# A nanobody against a bacterial DUF2442 domain-containing protein

Target: MNFSTIEIETPDIVQVAINEEDLTVELSDGRTITVPIAWFPRLVHATERERANWRLIAGGKGIHWPDLDEDISVQALILGKPSQESPESLKKWLDSHKKKT

Starting nanobody, numbered sequentially like the target: QVQLQESGGGLVQAGESLRLSCAASGGTSSLFLMGWFRQAPGKEREFVASIELKYGSTYAMDFVKGRFTISRDNSKNTLYLQMNSLKPEDTAVYYCAASDQVGGPVNPSEYAYWGQGTQVTVSS

Folding the sequences together gives this model.
Amino acid sequence: MNFSTIEIETPDIVQVAINEEDLTVELSDGRTITVPIAWFPRLVHATERERANWRLIAGGKGIHWPDLDEDISVQALILGKPSQESPESLKKWLDSHKKKT
Amino acid sequence: QVQLQESGGGLVQAGESLRLSCAASGGTSSLFLMGWFRQAPGKEREFVASIELKYGSTYAMDFVKGRFTISRDNSKNTLYLQMNSLKPEDTAVYYCAASDQVGGPVNPSEYAYWGQGTQVTVSS
């Protein structure tokens, strides 16, 4: 008889660093995950100030950028899931976002 | 309770330097982030620079990079802002701020503790 069920709790974010190339997240279980910001096109098109204006949400299970209306979950980072936003949705957002800045 | 007190402001000529200090007292061992903000007359308070206290990582806005350096003396619970090559547009009240929770450095609402501010005036 094989028992293969493993439950892994999603850890909390304990640090975030972001620059023009990478998003790096430190987790409460000791892991560090670095992904290209190109996975999240709104971050690529953001200014330095907009990228730096983030906060934790969902008790540390996600990151929110108010200036970009962008959310990234810890689960998505662990699973390696980039943005699912369509090119049309991104273009619509870019047009609207440029008018606000 | 964390208390912050700034000092070191004053009147200087363009091109000169100042060093601001922020003395922190009370439950400071739980702090995650400390930073400097500034507010010029008629403008909103804006982020200048921050230091993350566990690893010492610093972050500064582009408009001050290369001119301002943030640092901390852990033995004295003191945050510093070294301001070099000062310009008239740096004239503002400078505030020290601190947070005991993980959050981004640039939004004032992420900081729970604030000093009273110190005036910096740069004349041409």

All structures, and all verdicts on whether a change strengthens, weakens or preserves binding, are computed rather than measured.

## Trial 1: E52L, V102W and E110Y

The binder's V102, in CDR3, rests against target V14, W54 and L56, while E52 (CDR2) and E110 (CDR3) graze target Q15 and R55, respectively. Should all three be changed, recognition is predicted to deteriorate sharply. No reliable complex emerges, and the starting design remains the reference. Tryptophan may overfill valine's hydrophobic site, but its effect is not isolated.

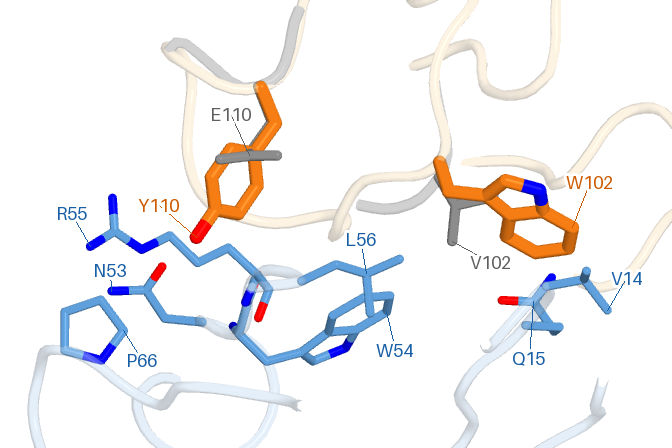
V102W and E110Y, overlaid on the earlier pose near target V14, W54, R55 and L56, with old side chains gray, new ones orange and target residues blue. Only one of the repeated predictions is pictured each time, with dashes for its possible hydrogen bonds; some don't hold up in repeat predictions, and the text doesn't count them.

## Trial 2: Y59F

In CDR2, Y59 lies against target E48 and A52 and hydrogen-bonds to E48. The Y59F change helps predicted binding and becomes the reference. Phenylalanine keeps both packing contacts without the hydrogen bond, suggesting that nonpolar coverage of this helix matters more than the hydroxyl.

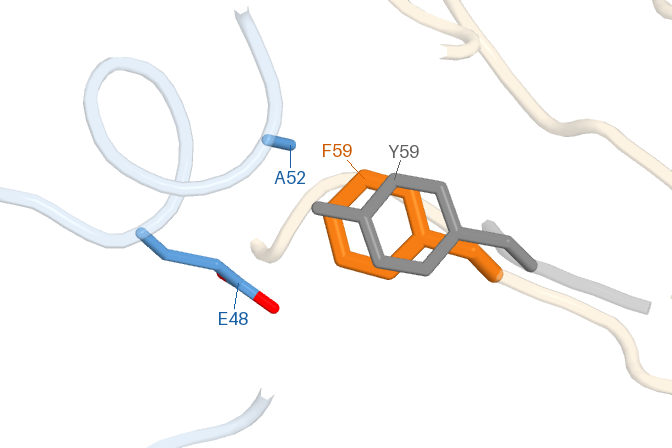
Y59F beside target E48 and A52.

## Trial 3: V106L

V106, in CDR3, contacts target A52 and N53. Carrying V106L, the binder is impaired in modelled binding relative to the reference, which stands. Leucine also reaches target R49, but its longer shape may fit less well.

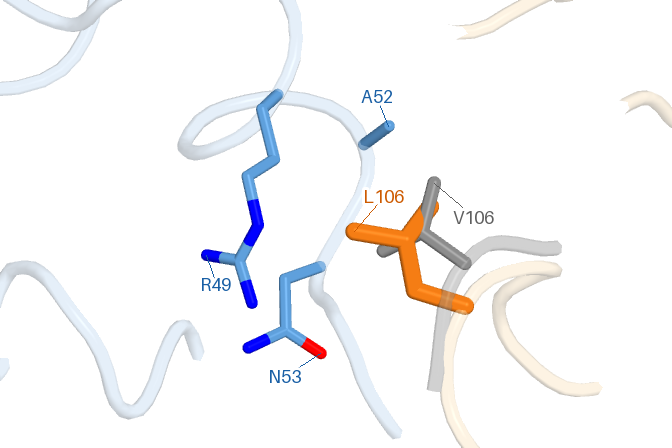
V106L beside target R49, A52 and N53.

## Trial 4: E52D, Y55M and G104S

In the reference, CDR2 residues E52 and Y55 pack and hydrogen-bond with target Q15 and E26, respectively. G104 forms a backbone hydrogen bond with target W54. As a result of these changes, much predicted affinity is lost, and none is kept. The variant cannot be placed with confidence. Disruption of any of the three hydrogen bonds could contribute.

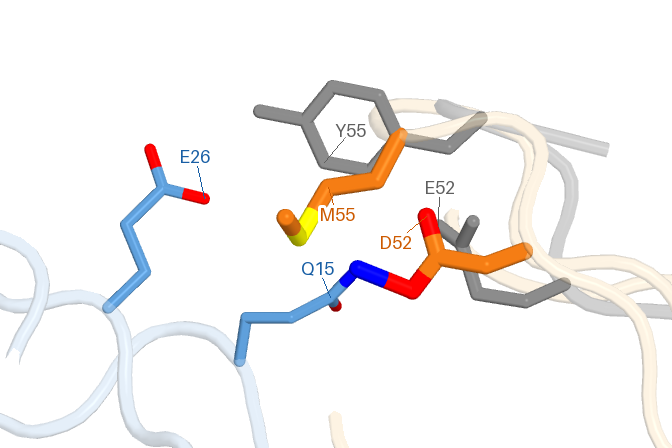
Y55M and E52D near target Q15 and E26.

## Trial 5: Y55F, G103S and N107K

Y55 hydrogen-bonds to target E26. In CDR3, G103 skims target W54, and N107 skims target N53 and R55. Following these changes, the binder is expected to bind far more weakly, so the reference holds. F55 keeps its packing but loses the hydrogen bond, and S103 remains peripheral. K107 meets target N53 but brings positive charge near target R49. The lost bond and the repulsion plausibly outweigh a new backbone hydrogen bond between binder D62 and target E48.

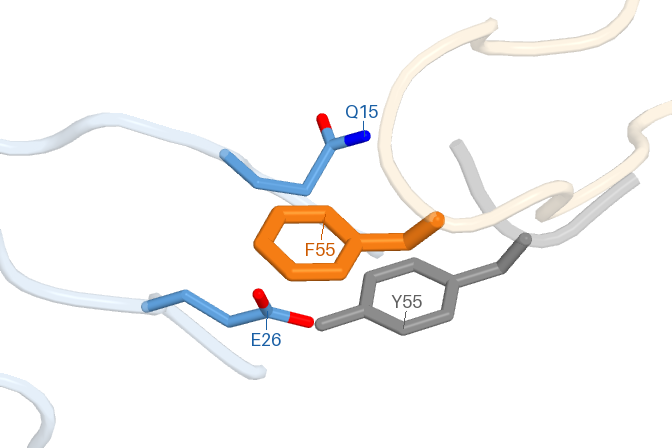
Y55F beside target Q15 and E26.

## Trial 6: V106T

Valine's two methyl groups sit beside target A52 and N53. Should V106T be made, recognition is predicted to deteriorate, so valine stays. Threonine only brushes target R49, A52 and N53. Since its shape resembles valine's, the polar hydroxyl probably accounts for the loss.

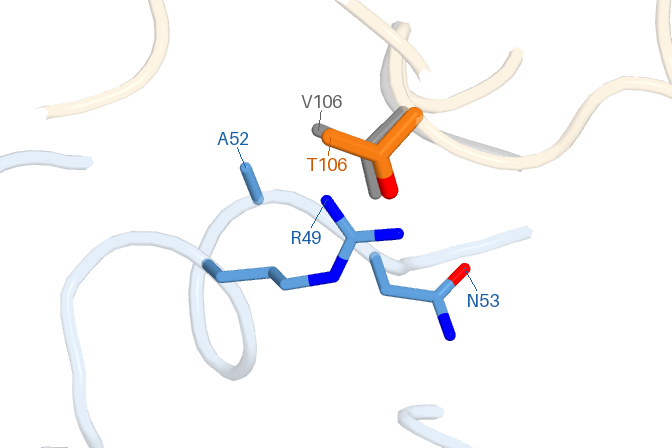
V106T near target R49, A52 and N53.

## Trial 7: V106E

Here a charged side chain replaces the valine lying against target A52 and N53. The V106E change severely hurts computed binding and is dropped. No dependable binding mode is found, despite the possibility of pairing with target R49. Together, the three replacements suggest a site that favors something both compact and nonpolar.

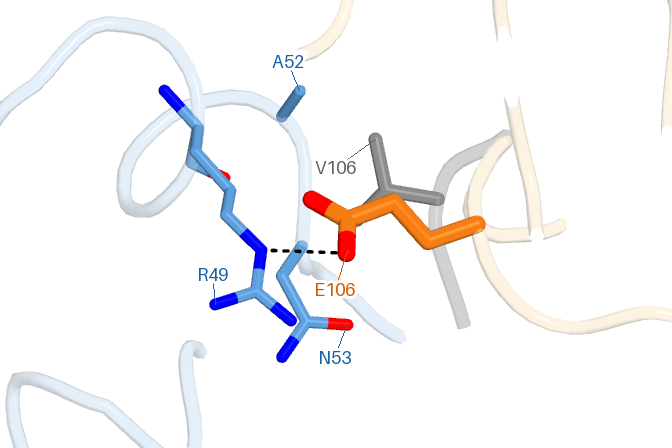
V106E near target R49, A52 and N53.

## Trial 8: E52L, Y55E and V102L

E52 and Y55 hydrogen-bond to target Q15 and E26, while V102 covers target V14, W54 and L56. With all three replaced, the binder is greatly impaired in predicted binding, and the reference stands. L102 additionally reaches target I13, but L52 only packs against target Q15. E55 bonds to Q15 in place of target E26, whose negative charge may repel it. Binder D62 gains a backbone bond to target E48, while binder P105 leaves target A52. No single change can be blamed.

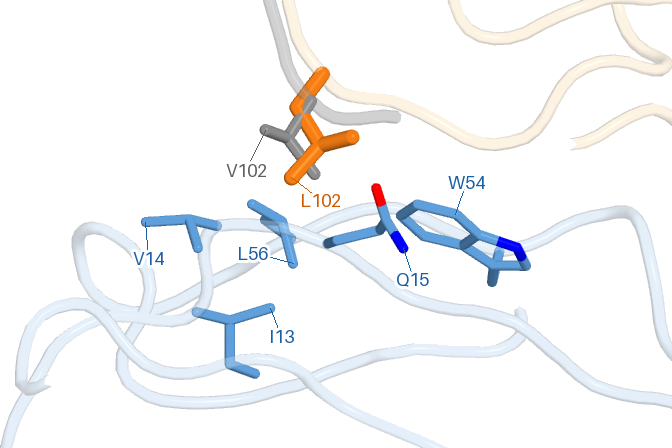
V102L among target I13, V14, Q15, W54 and L56.

## Trial 9: G103S

G103 makes only glancing contact with target W54. As a result of G103S, predicted affinity is gained, and this variant becomes the reference. Serine's contact is equally faint, so contacts do not explain the gain, though it may restrain the loop. The loss in trial 5 therefore probably came from Y55F, N107K or both.

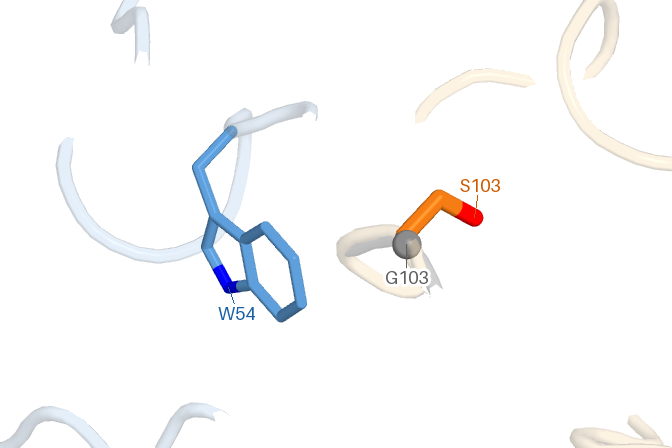
G103S near target W54.

## Trial 10: E110D

E110 lies at the fringe of target R55. Following E110D, the binder is expected to bind about as strongly as before, and glutamate is retained. Aspartate forms a salt bridge with R55, and binder V106 gains a backbone hydrogen bond to target R49. Such polar contacts may only repay the cost of displacing water.

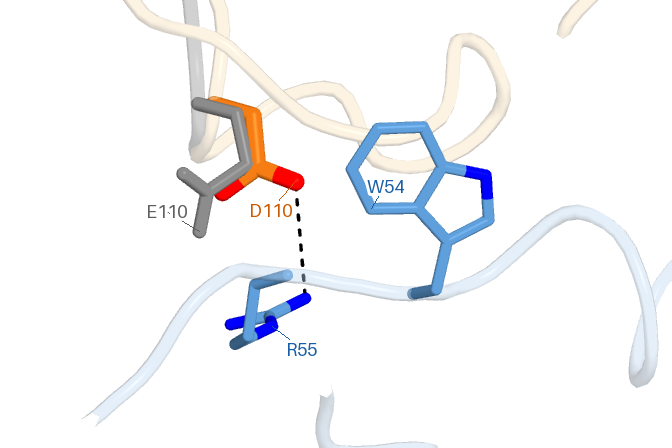
E110D beside target W54 and R55.

## Trial 11: F32Y, L53I and F59M

F32, in CDR1, leans on target Q15. In CDR2, L53 has no persistent target contact, and F59 covers target E48 and A52. Should these changes be made, recognition is predicted to improve, and all three enter the reference. Y32 and M59 keep the same partners, and I53 still makes no lasting contact. Flexible methionine may fit the helix better, or tyrosine may suit polar Q15, but neither the contacts nor the grouped changes identify the cause.

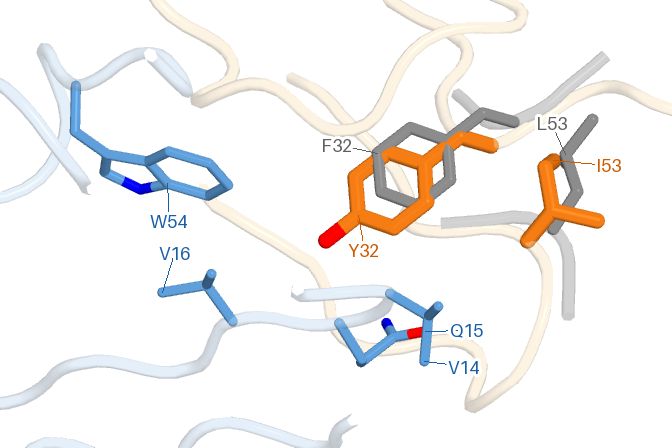
F32Y and L53I near target V14, Q15, V16 and W54.

## Trial 12: Y32F, E52Q and V106L

Y32 packs against target Q15, E52 hydrogen-bonds to it, and V106 now touches target R49, A52 and N53. The combined change hurts modelled binding and is discarded. F32 adds contact with target W54, Q52 bonds instead to the backbone of target V16, and L106 keeps valine's partners. Binder K54 gains packing with target Q15 and E26, while binder Y55 shifts from target Q15 to A17. V106L, unfavorable alone, is a likely contributor.

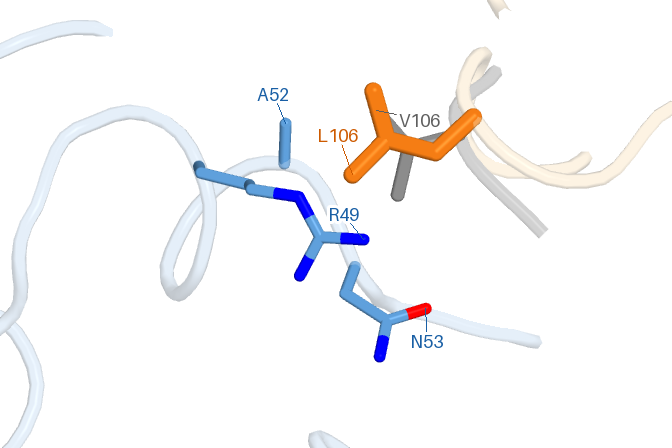
V106L against target R49, A52 and N53.

## Trial 13: E52Q, M59F and V106L

E52 bonds to target Q15, M59 covers target E48 and A52, and V106 adjoins target R49, A52 and N53. Carrying these changes, the binder is impaired in computed binding, leaving the reference in place. Q52 again bonds to the target's V16 backbone, F59 extends to target R49, and binder K54 gains contact with target Q15. L106 keeps valine's partners and may again fit poorly.

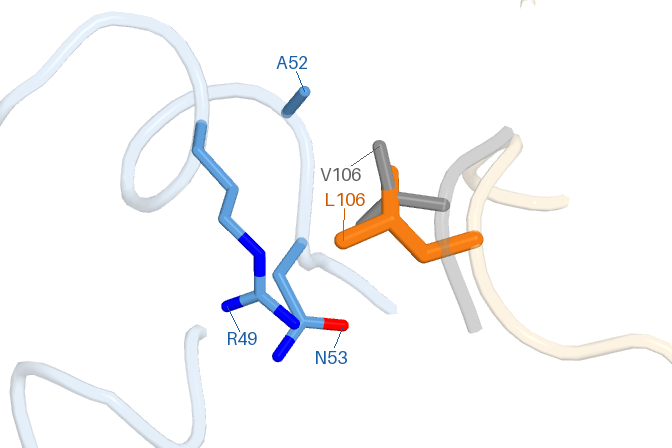
V106L alongside target R49, A52 and N53.

## Trial 14: E52D

E52 accepts a hydrogen bond from target Q15. As a result of E52D, predicted affinity is neither appreciably gained nor lost, and the reference is unchanged. The shorter aspartate scarcely reaches Q15, so that bond appears dispensable. This points toward Y55M or G104S in trial 4, although the reference then was different.

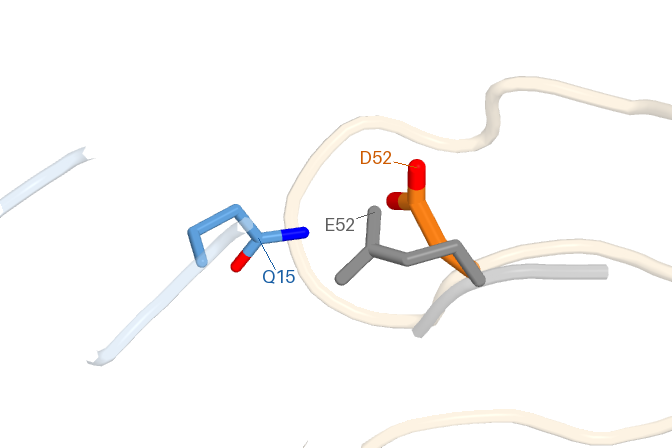
E52D near target Q15.

## Trial 15: E52Q, S57V and M59F

E52 bonds to target Q15, S57 in CDR2 has no consistent target contact, and M59 lies on target E48 and A52. Following these changes, the binder is expected to bind more weakly, and they are set aside. Q52 bonds to the target's V16 backbone, V57 makes no sustained contact, and F59 keeps methionine's partners. Every variant with E52Q fares worse, hinting that negative charge matters here, but the change is never tested alone.

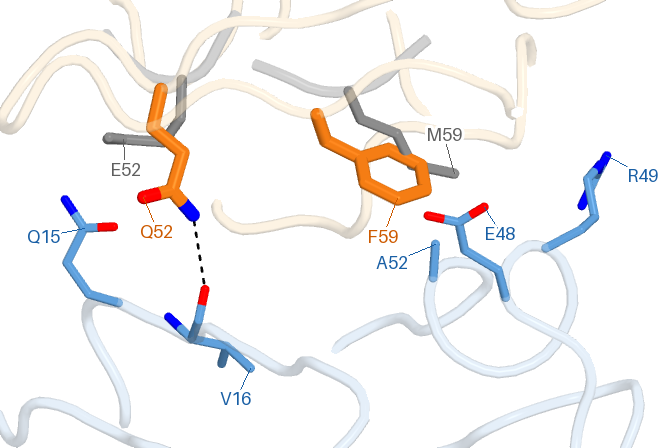
M59F and E52Q near target Q15, V16, E48, R49 and A52.

## Trial 16: Y32F, K54A and P105G

Y32 rests on target Q15, K54 in CDR2 forms a salt bridge with target E26, and P105 in CDR3 meets target A52. Should all three be changed, recognition is predicted to deteriorate greatly, so the reference is kept. A54 and G105 lose their hold, F32 only grazes target V14 and Q15, and binder V102 leaves V14. New hydrogen bonds, from binder V106 to target R49 and from binder N107 to target R49 and N53, do not compensate. The missing salt bridge and a more flexible CDR3 are plausible causes.

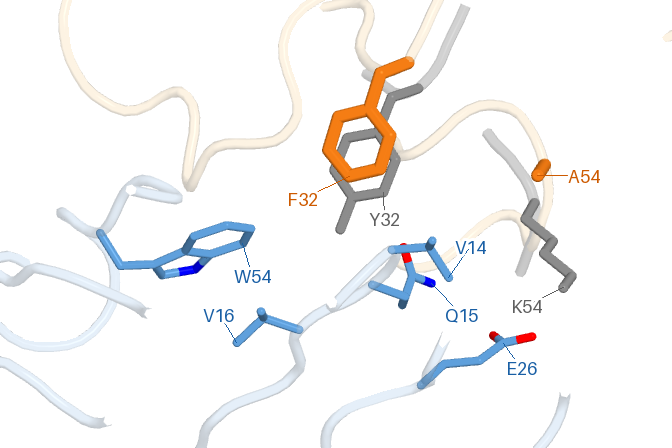
Y32F and K54A near target V14, Q15, V16, E26 and W54.

## The resulting design

The best design, from trial 11, carries F32Y, L53I, Y59M and G103S. It has a confidently modelled interface and is predicted to bind far better than the starting nanobody.

Final sequence: QVQLQESGGGLVQAGESLRLSCAASGGTSSLYLMGWFRQAPGKEREFVASIEIKYGSTMAMDFVKGRFTISRDNSKNTLYLQMNSLKPEDTAVYYCAASDQVSGPVNPSEYAYWGQGTQVTVSS

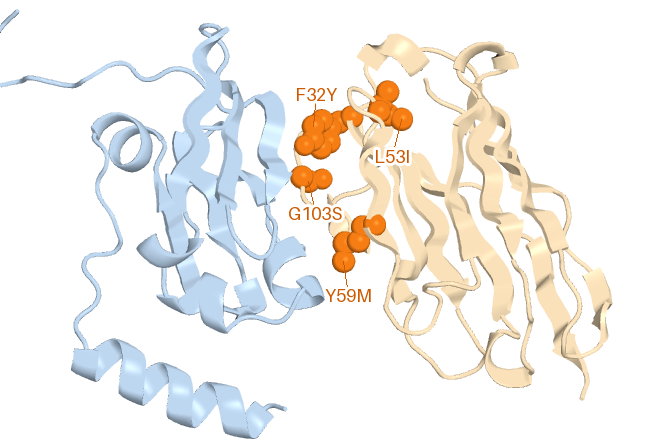
The final complex, with the target pale blue, the binder pale orange and side chains that differ from the start as orange spheres.

## What the target favors

The predictions favor compact, nonpolar CDR3 contacts: V102 on target V14, W54 and L56, with P105 and V106 around target A52. Binder G104 bonds to the target's W54 backbone, and serine is preferred to glycine at the neighboring position 103. Valine 106 has the clearest support, outperforming larger, polar and charged replacements.

Target E26 appears to want a positive charge and a hydrogen-bond donor, supplied by K54 and Y55, though this evidence comes from grouped changes. Near target Q15, the favored design has aromatic Y32 and an acidic residue at binder position 52. The target's helix favors a nonpolar residue at binder position 59, supported by framework M61 against target R49 and a salt bridge from binder K65 to target E48.

The predictions caution against stripping target E26 of its partners and, more tentatively, against enlarging V102, removing P105 or placing lysine near target R49. Extra contacts alone do not ensure better predicted binding.